# Designing a minibinder against the sulfurtransferase TusA

Target, TusA from Moraxellaceae: MSQNTEQADKQTYEQTPNHTLDTKGLICPEPVMLLHKTIRKAAGGECIEVLATDPATTRDIPNFCRHLGHTLSLEQTLEDGSYRYLIIKKN

Starting binder, 91 residues: GNSPYVDDSDLEELREIYEEFMELAEKNPERARKLLKRLERKARRFKRAKKLPERLKRLIRFMARELAEEAADYPGVSELVELLNEILEKQ

Modelled complex:
Amino acid sequence: MSQNTEQADKQTYEQTPNHTLDTKGLICPEPVMLLHKTIRKAAGGECIEVLATDPATTRDIPNFCRHLGHTLSLEQTLEDGSYRYLIIKKN
Amino acid sequence: GNSPYVDDSDLEELREIYEEFMELAEKNPERARKLLKRLERKARRFKRAKKLPERLKRLIRFMARELAEEAADYPGVSELVELLNEILEKQ
Repeated sequence: MSQNTEQADKQTYEQTPNHTLDTKGLICPEPVMLLHKTIRKAAGGECIEVLATDPATTRDIPNFCRHLGHTLSLEQTLEDGSYRYLIIKKN
Repeated sequence: GNSPYVDDSDLEELREIYEEFMELAEKNPERARKLLKRLERKARRFKRAKKLPERLKRLIRFMARELAEEAADYPGVSELVELLNEILEKQ
């Protein structure tokens, strides 16, 4: 009977990144190449934050995650027009 | 003349061979050797081209730096790096 909506504890926050990869100013294919390198060094389940300015990354990063089985948990455009991605490395 | 043709599949193949080499260079040197030979063959073909796409030049530049920094001790890598730099100098 009692619904406790005040305590609906949905995760409304993003996972804190374990690694941050800044690729602002770089153009295809360099952002994805650097992401490959970062992924090789990360452990499964870790979160990688990618910062980018190349619009090609809006296609390339989702494709990277889908092809390799990683989770793209966030894709956003920041106020300055740059892009931000959170990627969870598969186990 | 002729228009040497480098498309997304050619660039993606080079990237895939490079990524597999970097993954295996320490773990499976014998298999990595075959991958290195394939990289050398592709690079020699690119060296003969009068003009390469900018995306391919950026990939080649990335590869030359990473090979020199992370795989320099692997037999034959220094020769590949020199070849890649020669390609870039001609462009």

The binder sets its first and third helices against a mostly helical face of TusA. Target Met33 lies at the center, with the Ile27–Pro29 loop on one side and His36, Lys37 and Arg40 on the other. All structures and binding effects here are computed, not measured.

## Around target Met33

The first step mutates binder phenylalanine 62, which rests on target Met33 and Leu34, to tyrosine. The complex is predicted to form less readily. Tyr62 keeps both contacts and hydrogen-bonds to the Met33 backbone, but this may not repay the cost of taking a hydroxyl out of water.

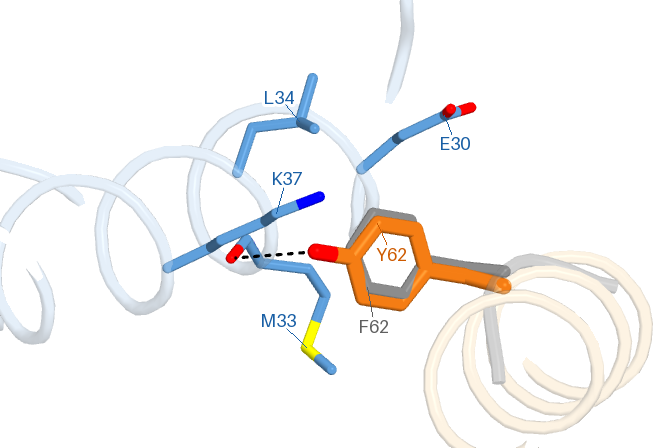
Phenylalanine 62 to tyrosine near target Met33 and Leu34, with the old side chain gray, the new one orange and target residues blue. Dashes in these pictures mark polar contacts in a single prediction; only those that persist from model to model count as bonds in the text.

Next come arginine 15 to leucine and glutamate 19 to tyrosine. Binder Arg15 lies against target Met33, while Glu19 touches target His36 and pairs with Arg40. Predicted association is favored over the starting binder, and this becomes the working design. Leu15 stays on Met33, and Tyr19 reaches target His36, Phe64, His67 and Leu68. Broader nonpolar burial probably outweighs the lost salt bridge, though the two mutations share the credit.

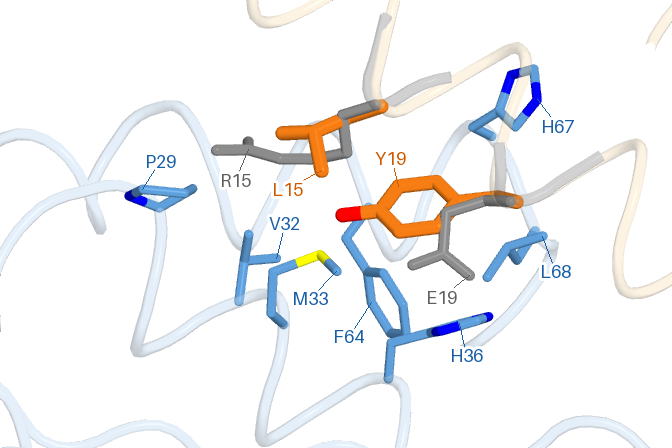
Arginine 15 to leucine and glutamate 19 to tyrosine near target Met33, His36 and Phe64, with the old binder laid onto the new pose.

## The loop and the basic edge

Binder arginine 55, which leans on target Cys28, becomes serine. The sequence is predicted to bind more tightly, and Ser55 is kept. It only grazes Cys28 and Pro29, while new salt bridges appear elsewhere and another disappears. A small residue may let the helix settle more comfortably beside the loop.

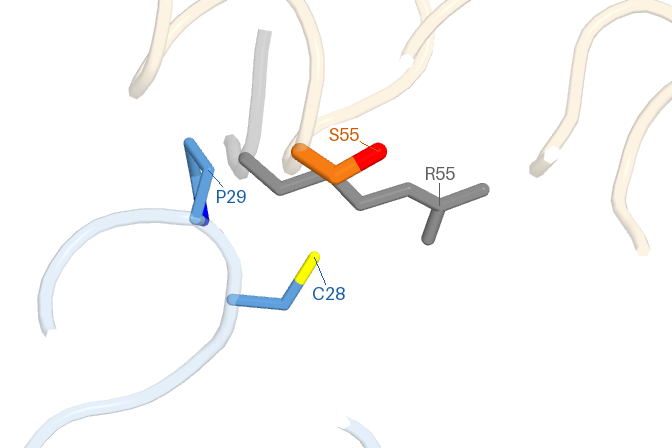
Arginine 55 to serine beside target Cys28 and Pro29.

The following step combines glutamate 66 to aspartate with glutamate 70 to tryptophan. Binder Glu66 lies along target Lys37 and forms a salt bridge with it; Glu70 brushes target Arg40 and Lys41. The modelled complex forms far less readily. Asp66 retains the bridge without the packing, and Trp70 finds no steady partner. Shortening one acid and removing another probably suits this positive edge poorly.

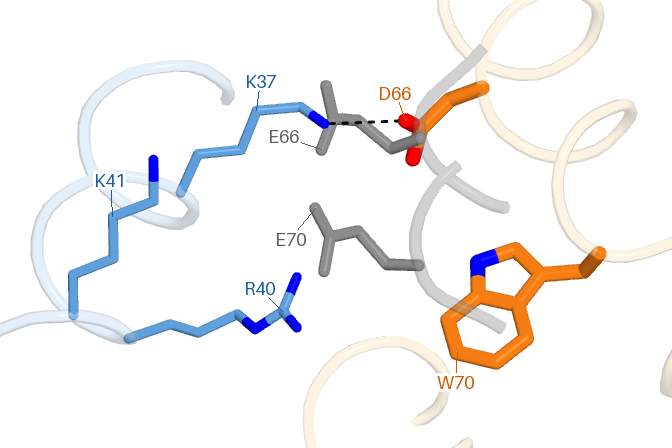
Glutamate 66 to aspartate and glutamate 70 to tryptophan near target Lys37, Arg40 and Lys41.

Leucine 14 to tyrosine comes with glutamate 23 to aspartate. Binder Leu14 has no steady target contact, and Glu23 pairs with target Lys90. Computed association is favored over the working design, so both are carried forward. Tyr14 also stays off the target, but Asp23 hydrogen-bonds to target His36 and bridges to Arg40, and binder Glu20 gains a hydrogen bond to target His67. The shorter acid plausibly fits better, although an indirect effect of Tyr14 remains possible.

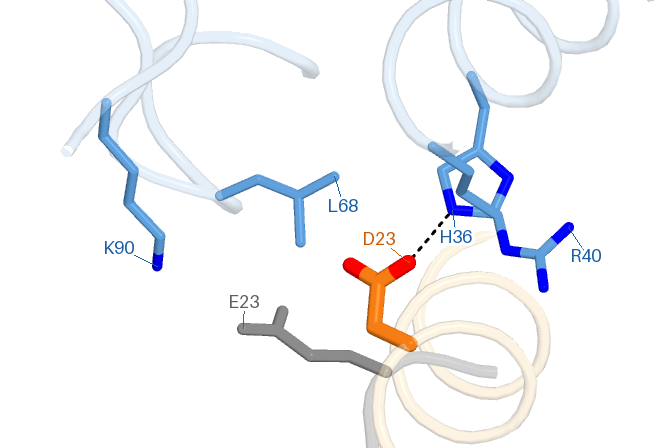
Glutamate 23 to aspartate among target His36, Arg40 and Lys90.

Serine 55 to glutamine is then paired with glutamate 66 to aspartate. Binder Ser55 skims the target loop, and Glu66 runs along target Lys37. The sequence is expected to bind more loosely. Gln55 packs against Cys28, while Asp66 bridges to both Lys37 and Arg40 but loses its packing. Either renewed bulk at the loop or the shorter acid could be responsible.

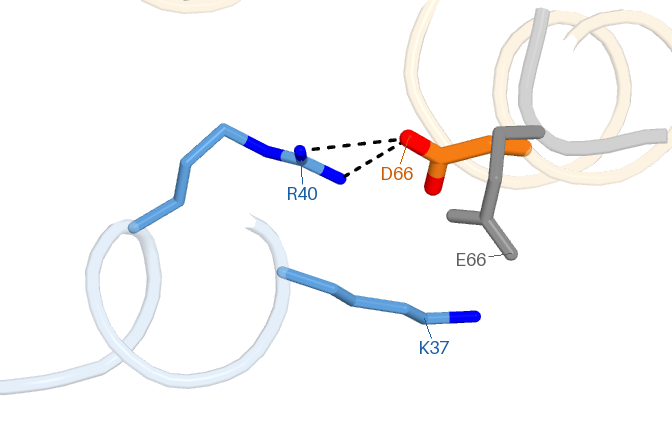
Glutamate 66 to aspartate beside target Lys37 and Arg40.

## The histidines and the central patch

Binder glutamate 20, hydrogen-bonded to target His67, changes to glutamine. The complex is predicted to form less readily. Gln20 holds no steady contact despite its similar size, which suggests that the charged carboxylate is the better partner for this histidine.

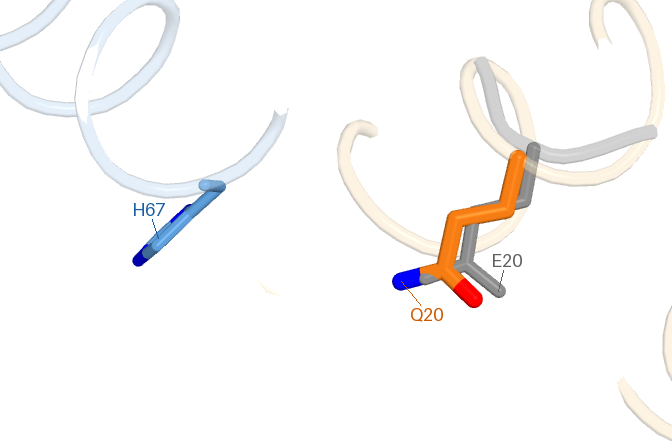
Glutamate 20 to glutamine near target His67.

The next mutations are leucine 59 to phenylalanine and methionine 63 to isoleucine. Binder Leu59 sits on target Met33, which Met63 only just reaches. Modelled association is strongly disfavored relative to the working design. Phe59 spreads over target Cys28, Pro29, Val32 and Met33, and Ile63 meets Met33. However, binder Leu15, Glu20 and Arg58 lose their respective contacts with target Met33, His67 and Ile27. Reshaping the center seems to displace its neighbors.

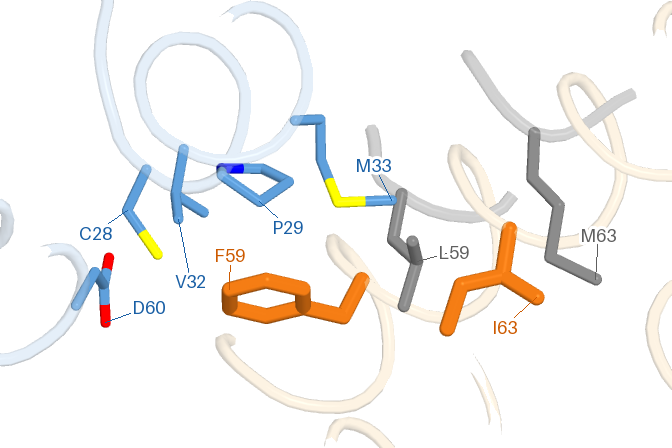
Leucine 59 to phenylalanine and methionine 63 to isoleucine near target Pro29, Val32 and Met33.

Binder glutamate 66, the partner of target Lys37, now becomes histidine. Predicted binding is looser. His66 still lies against the lysine but forms no salt bridge, and binder Glu70 picks one up instead. Together with the aspartate variants, this suggests that position 66 benefits from both length and negative charge.

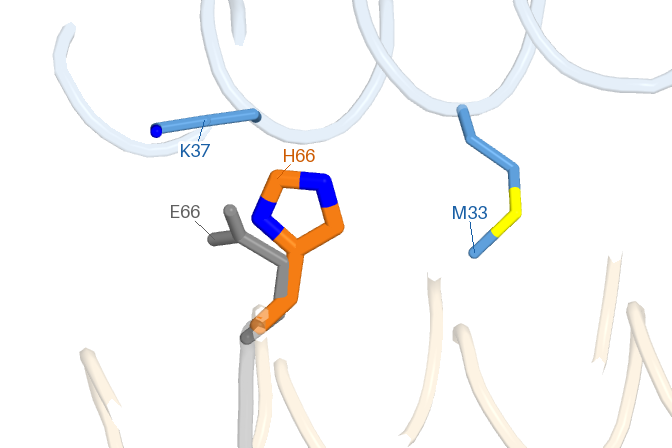
Glutamate 66 to histidine near target Met33 and Lys37.

Tyrosine 19 to glutamate and aspartate 23 to glutamate restore two starting residues. Binder Tyr19 covers target His36, Phe64 and Leu68, and Asp23 links His36 and Arg40. The complex is expected to form much less readily. Glu19 touches His36 and pairs with Arg40 but leaves Phe64 and Leu68, while Glu23 hardly reaches Arg40. Binder Glu16 and Glu20 also let go of target His67, so the first helix appears to lose much of its anchoring.

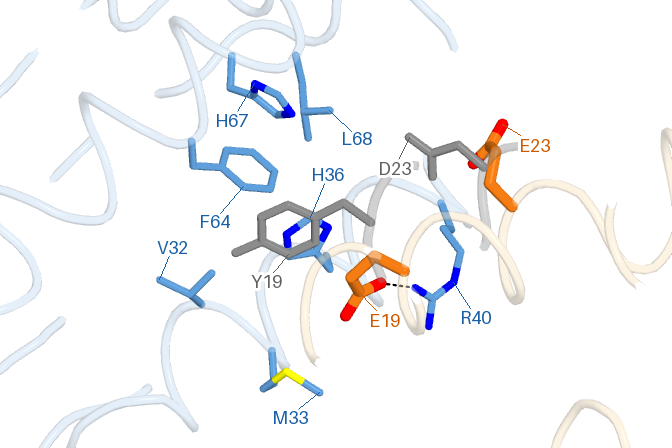
Tyrosine 19 to glutamate and aspartate 23 to glutamate near target His36, Arg40, Phe64 and Leu68.

Glutamate 16 to aspartate accompanies aspartate 23 to asparagine. Binder Glu16 rests on target His67, and Asp23 engages His36 and Arg40. Computed association is heavily disfavored. Asp16 and Asn23 make only glancing contact with His67 and Arg40, respectively, and binder Tyr19 slips off target Phe64 and Leu68. Lost reach at 16 and lost charge at 23 may both contribute.

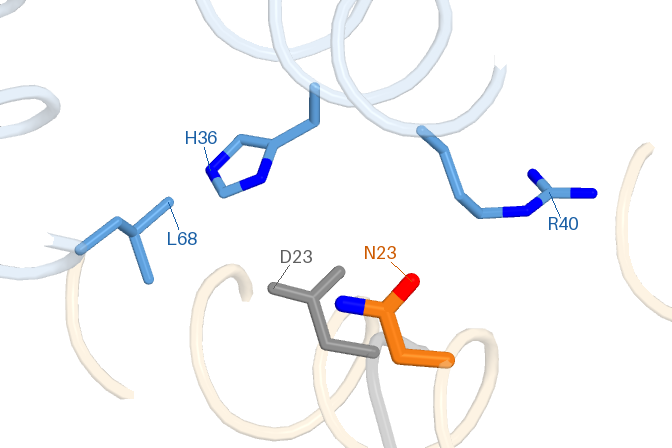
Aspartate 23 to asparagine near target His36 and Arg40.

## Between the loop and target Arg40

Binder phenylalanine 62, still on target Met33 and Leu34, is mutated to tyrosine in the current working design. The sequence is predicted to bind more loosely. This time Tyr62 adds contact with target Glu30 and makes no backbone hydrogen bond. In both settings, the hydroxyl seems a poor addition to a nonpolar contact.

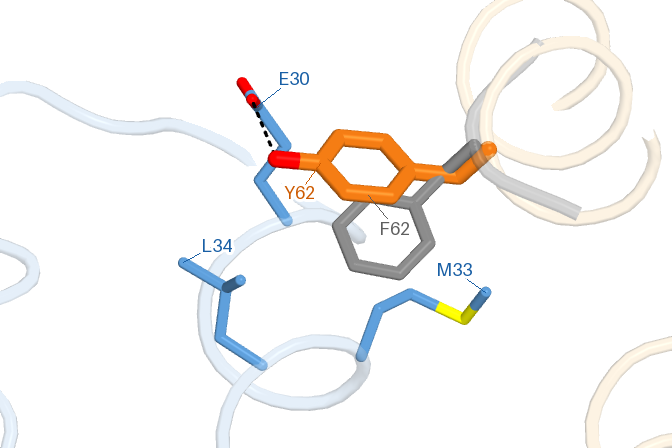
Phenylalanine 62 to tyrosine near target Glu30, Met33 and Leu34.

Another step joins aspartate 23 to tryptophan with arginine 58 to glutamine. Binder Asp23 holds target His36 and Arg40, while Arg58 lies on target Ile27 and hydrogen-bonds to the Cys28 backbone. The complex is predicted to form far less readily. The binder cannot be placed reliably, so no contacts explain the result, though altering anchors on opposite sides of the site is a plausible cause.

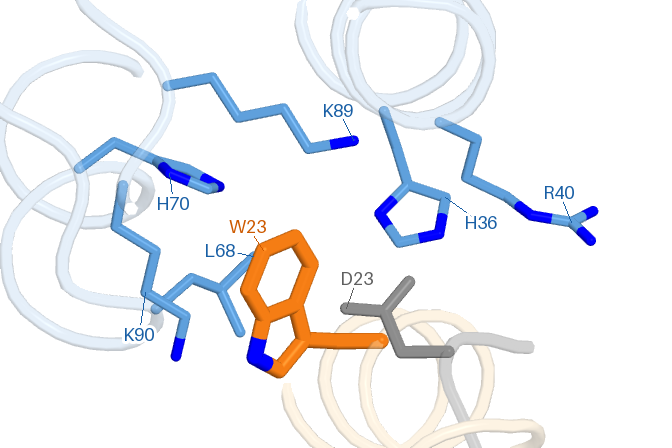
Aspartate 23 to tryptophan with target His36, Arg40 and Leu68.

Binder leucine 11, in faint contact with target Cys28, becomes methionine. Modelled association is about on par with the working design, which keeps leucine. Met11 reaches target Pro29, but this peripheral contact apparently adds little.

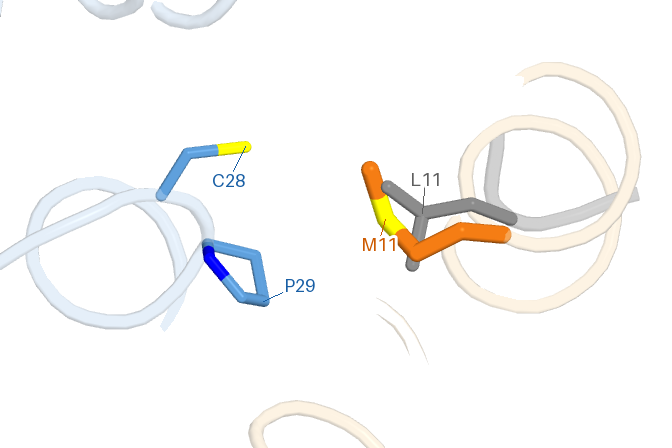
Leucine 11 to methionine beside target Cys28 and Pro29.

Arginine 58 to methionine is combined with phenylalanine 62 to tyrosine. Binder Arg58 grips the loop at target Ile27 and Cys28, and Phe62 covers Met33 and Leu34. Expected binding is much looser. Met58, whose side chain cannot donate a hydrogen bond, moves to target Glu30. Tyr62 bonds to the Met33 backbone and trades Leu34 for Lys37, while binder Glu20 and Asp23 lose their bonds to the target histidines. Tyrosine alone costs less, so losing the arginine probably adds to the penalty.

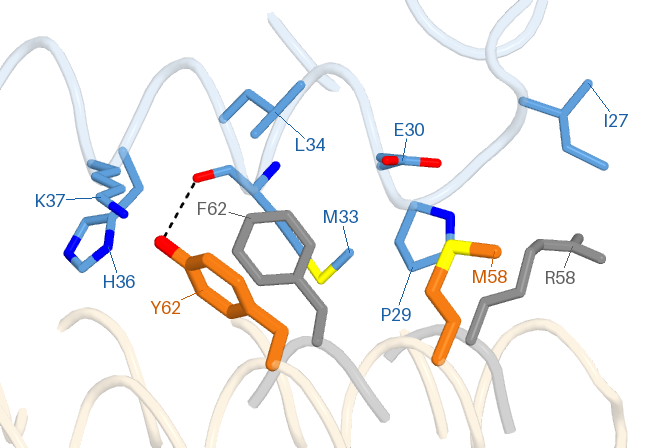
Arginine 58 to methionine and phenylalanine 62 to tyrosine near target Ile27, Glu30, Met33 and Lys37.

The same positions then take arginine 58 to tyrosine and phenylalanine 62 to leucine, replacing the binder residues on the target loop and on Met33 and Leu34. The complex is computed to form much less readily. No dependable binding arrangement emerges, so contacts cannot show which mutation matters more.

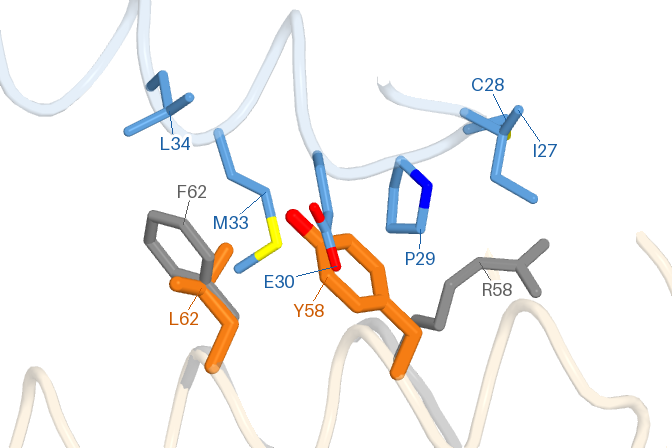
Arginine 58 to tyrosine and phenylalanine 62 to leucine near target Ile27, Cys28 and Met33, with the variant laid onto the earlier design's pose.

## What this face of TusA asks of a binder

The best design carries Tyr14, Leu15, Tyr19, Asp23 and Ser55. It is predicted to bind far better than the start, with a confidently modelled interface.

Final binder: GNSPYVDDSDLEEYLEIYYEFMDLAEKNPERARKLLKRLERKARRFKRAKKLPESLKRLIRFMARELAEEAADYPGVSELVELLNEILEKQ

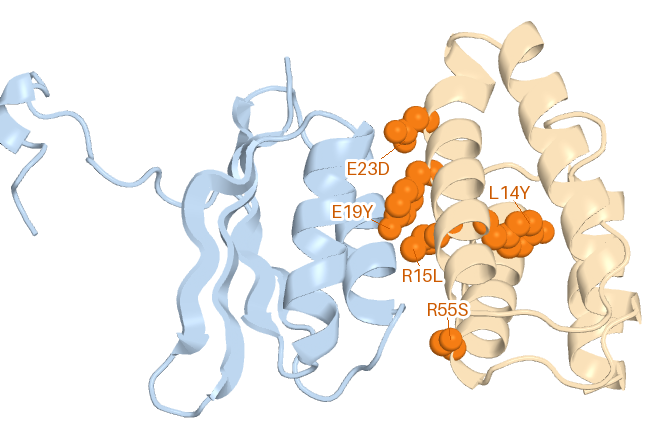
The final complex, with the target pale blue, the binder pale orange and side chains that differ from the start as orange spheres.

The predictions favor a nonpolar center, with binder Leu15, Tyr18, Leu59 and Phe62 around target Met33, and an aromatic residue at binder position 19 spanning target His36, Phe64 and Leu68. Around this they favor acids of particular lengths: glutamates at 16 and 20 for target His67, aspartate at 23 for His36 and Arg40, and glutamate at 66 for Lys37. At the target loop, they favor a small residue at binder position 55 and arginine at 58, although Arg58 is only ever replaced alongside another mutation.

The predictions argue against a hydroxyl on binder residue 62, neutral replacements for the acids at 20 and 66, and the bulkier pairing of Phe59 with Ile63. Added contacts do not reliably improve predicted binding, especially when established ones are lost in exchange.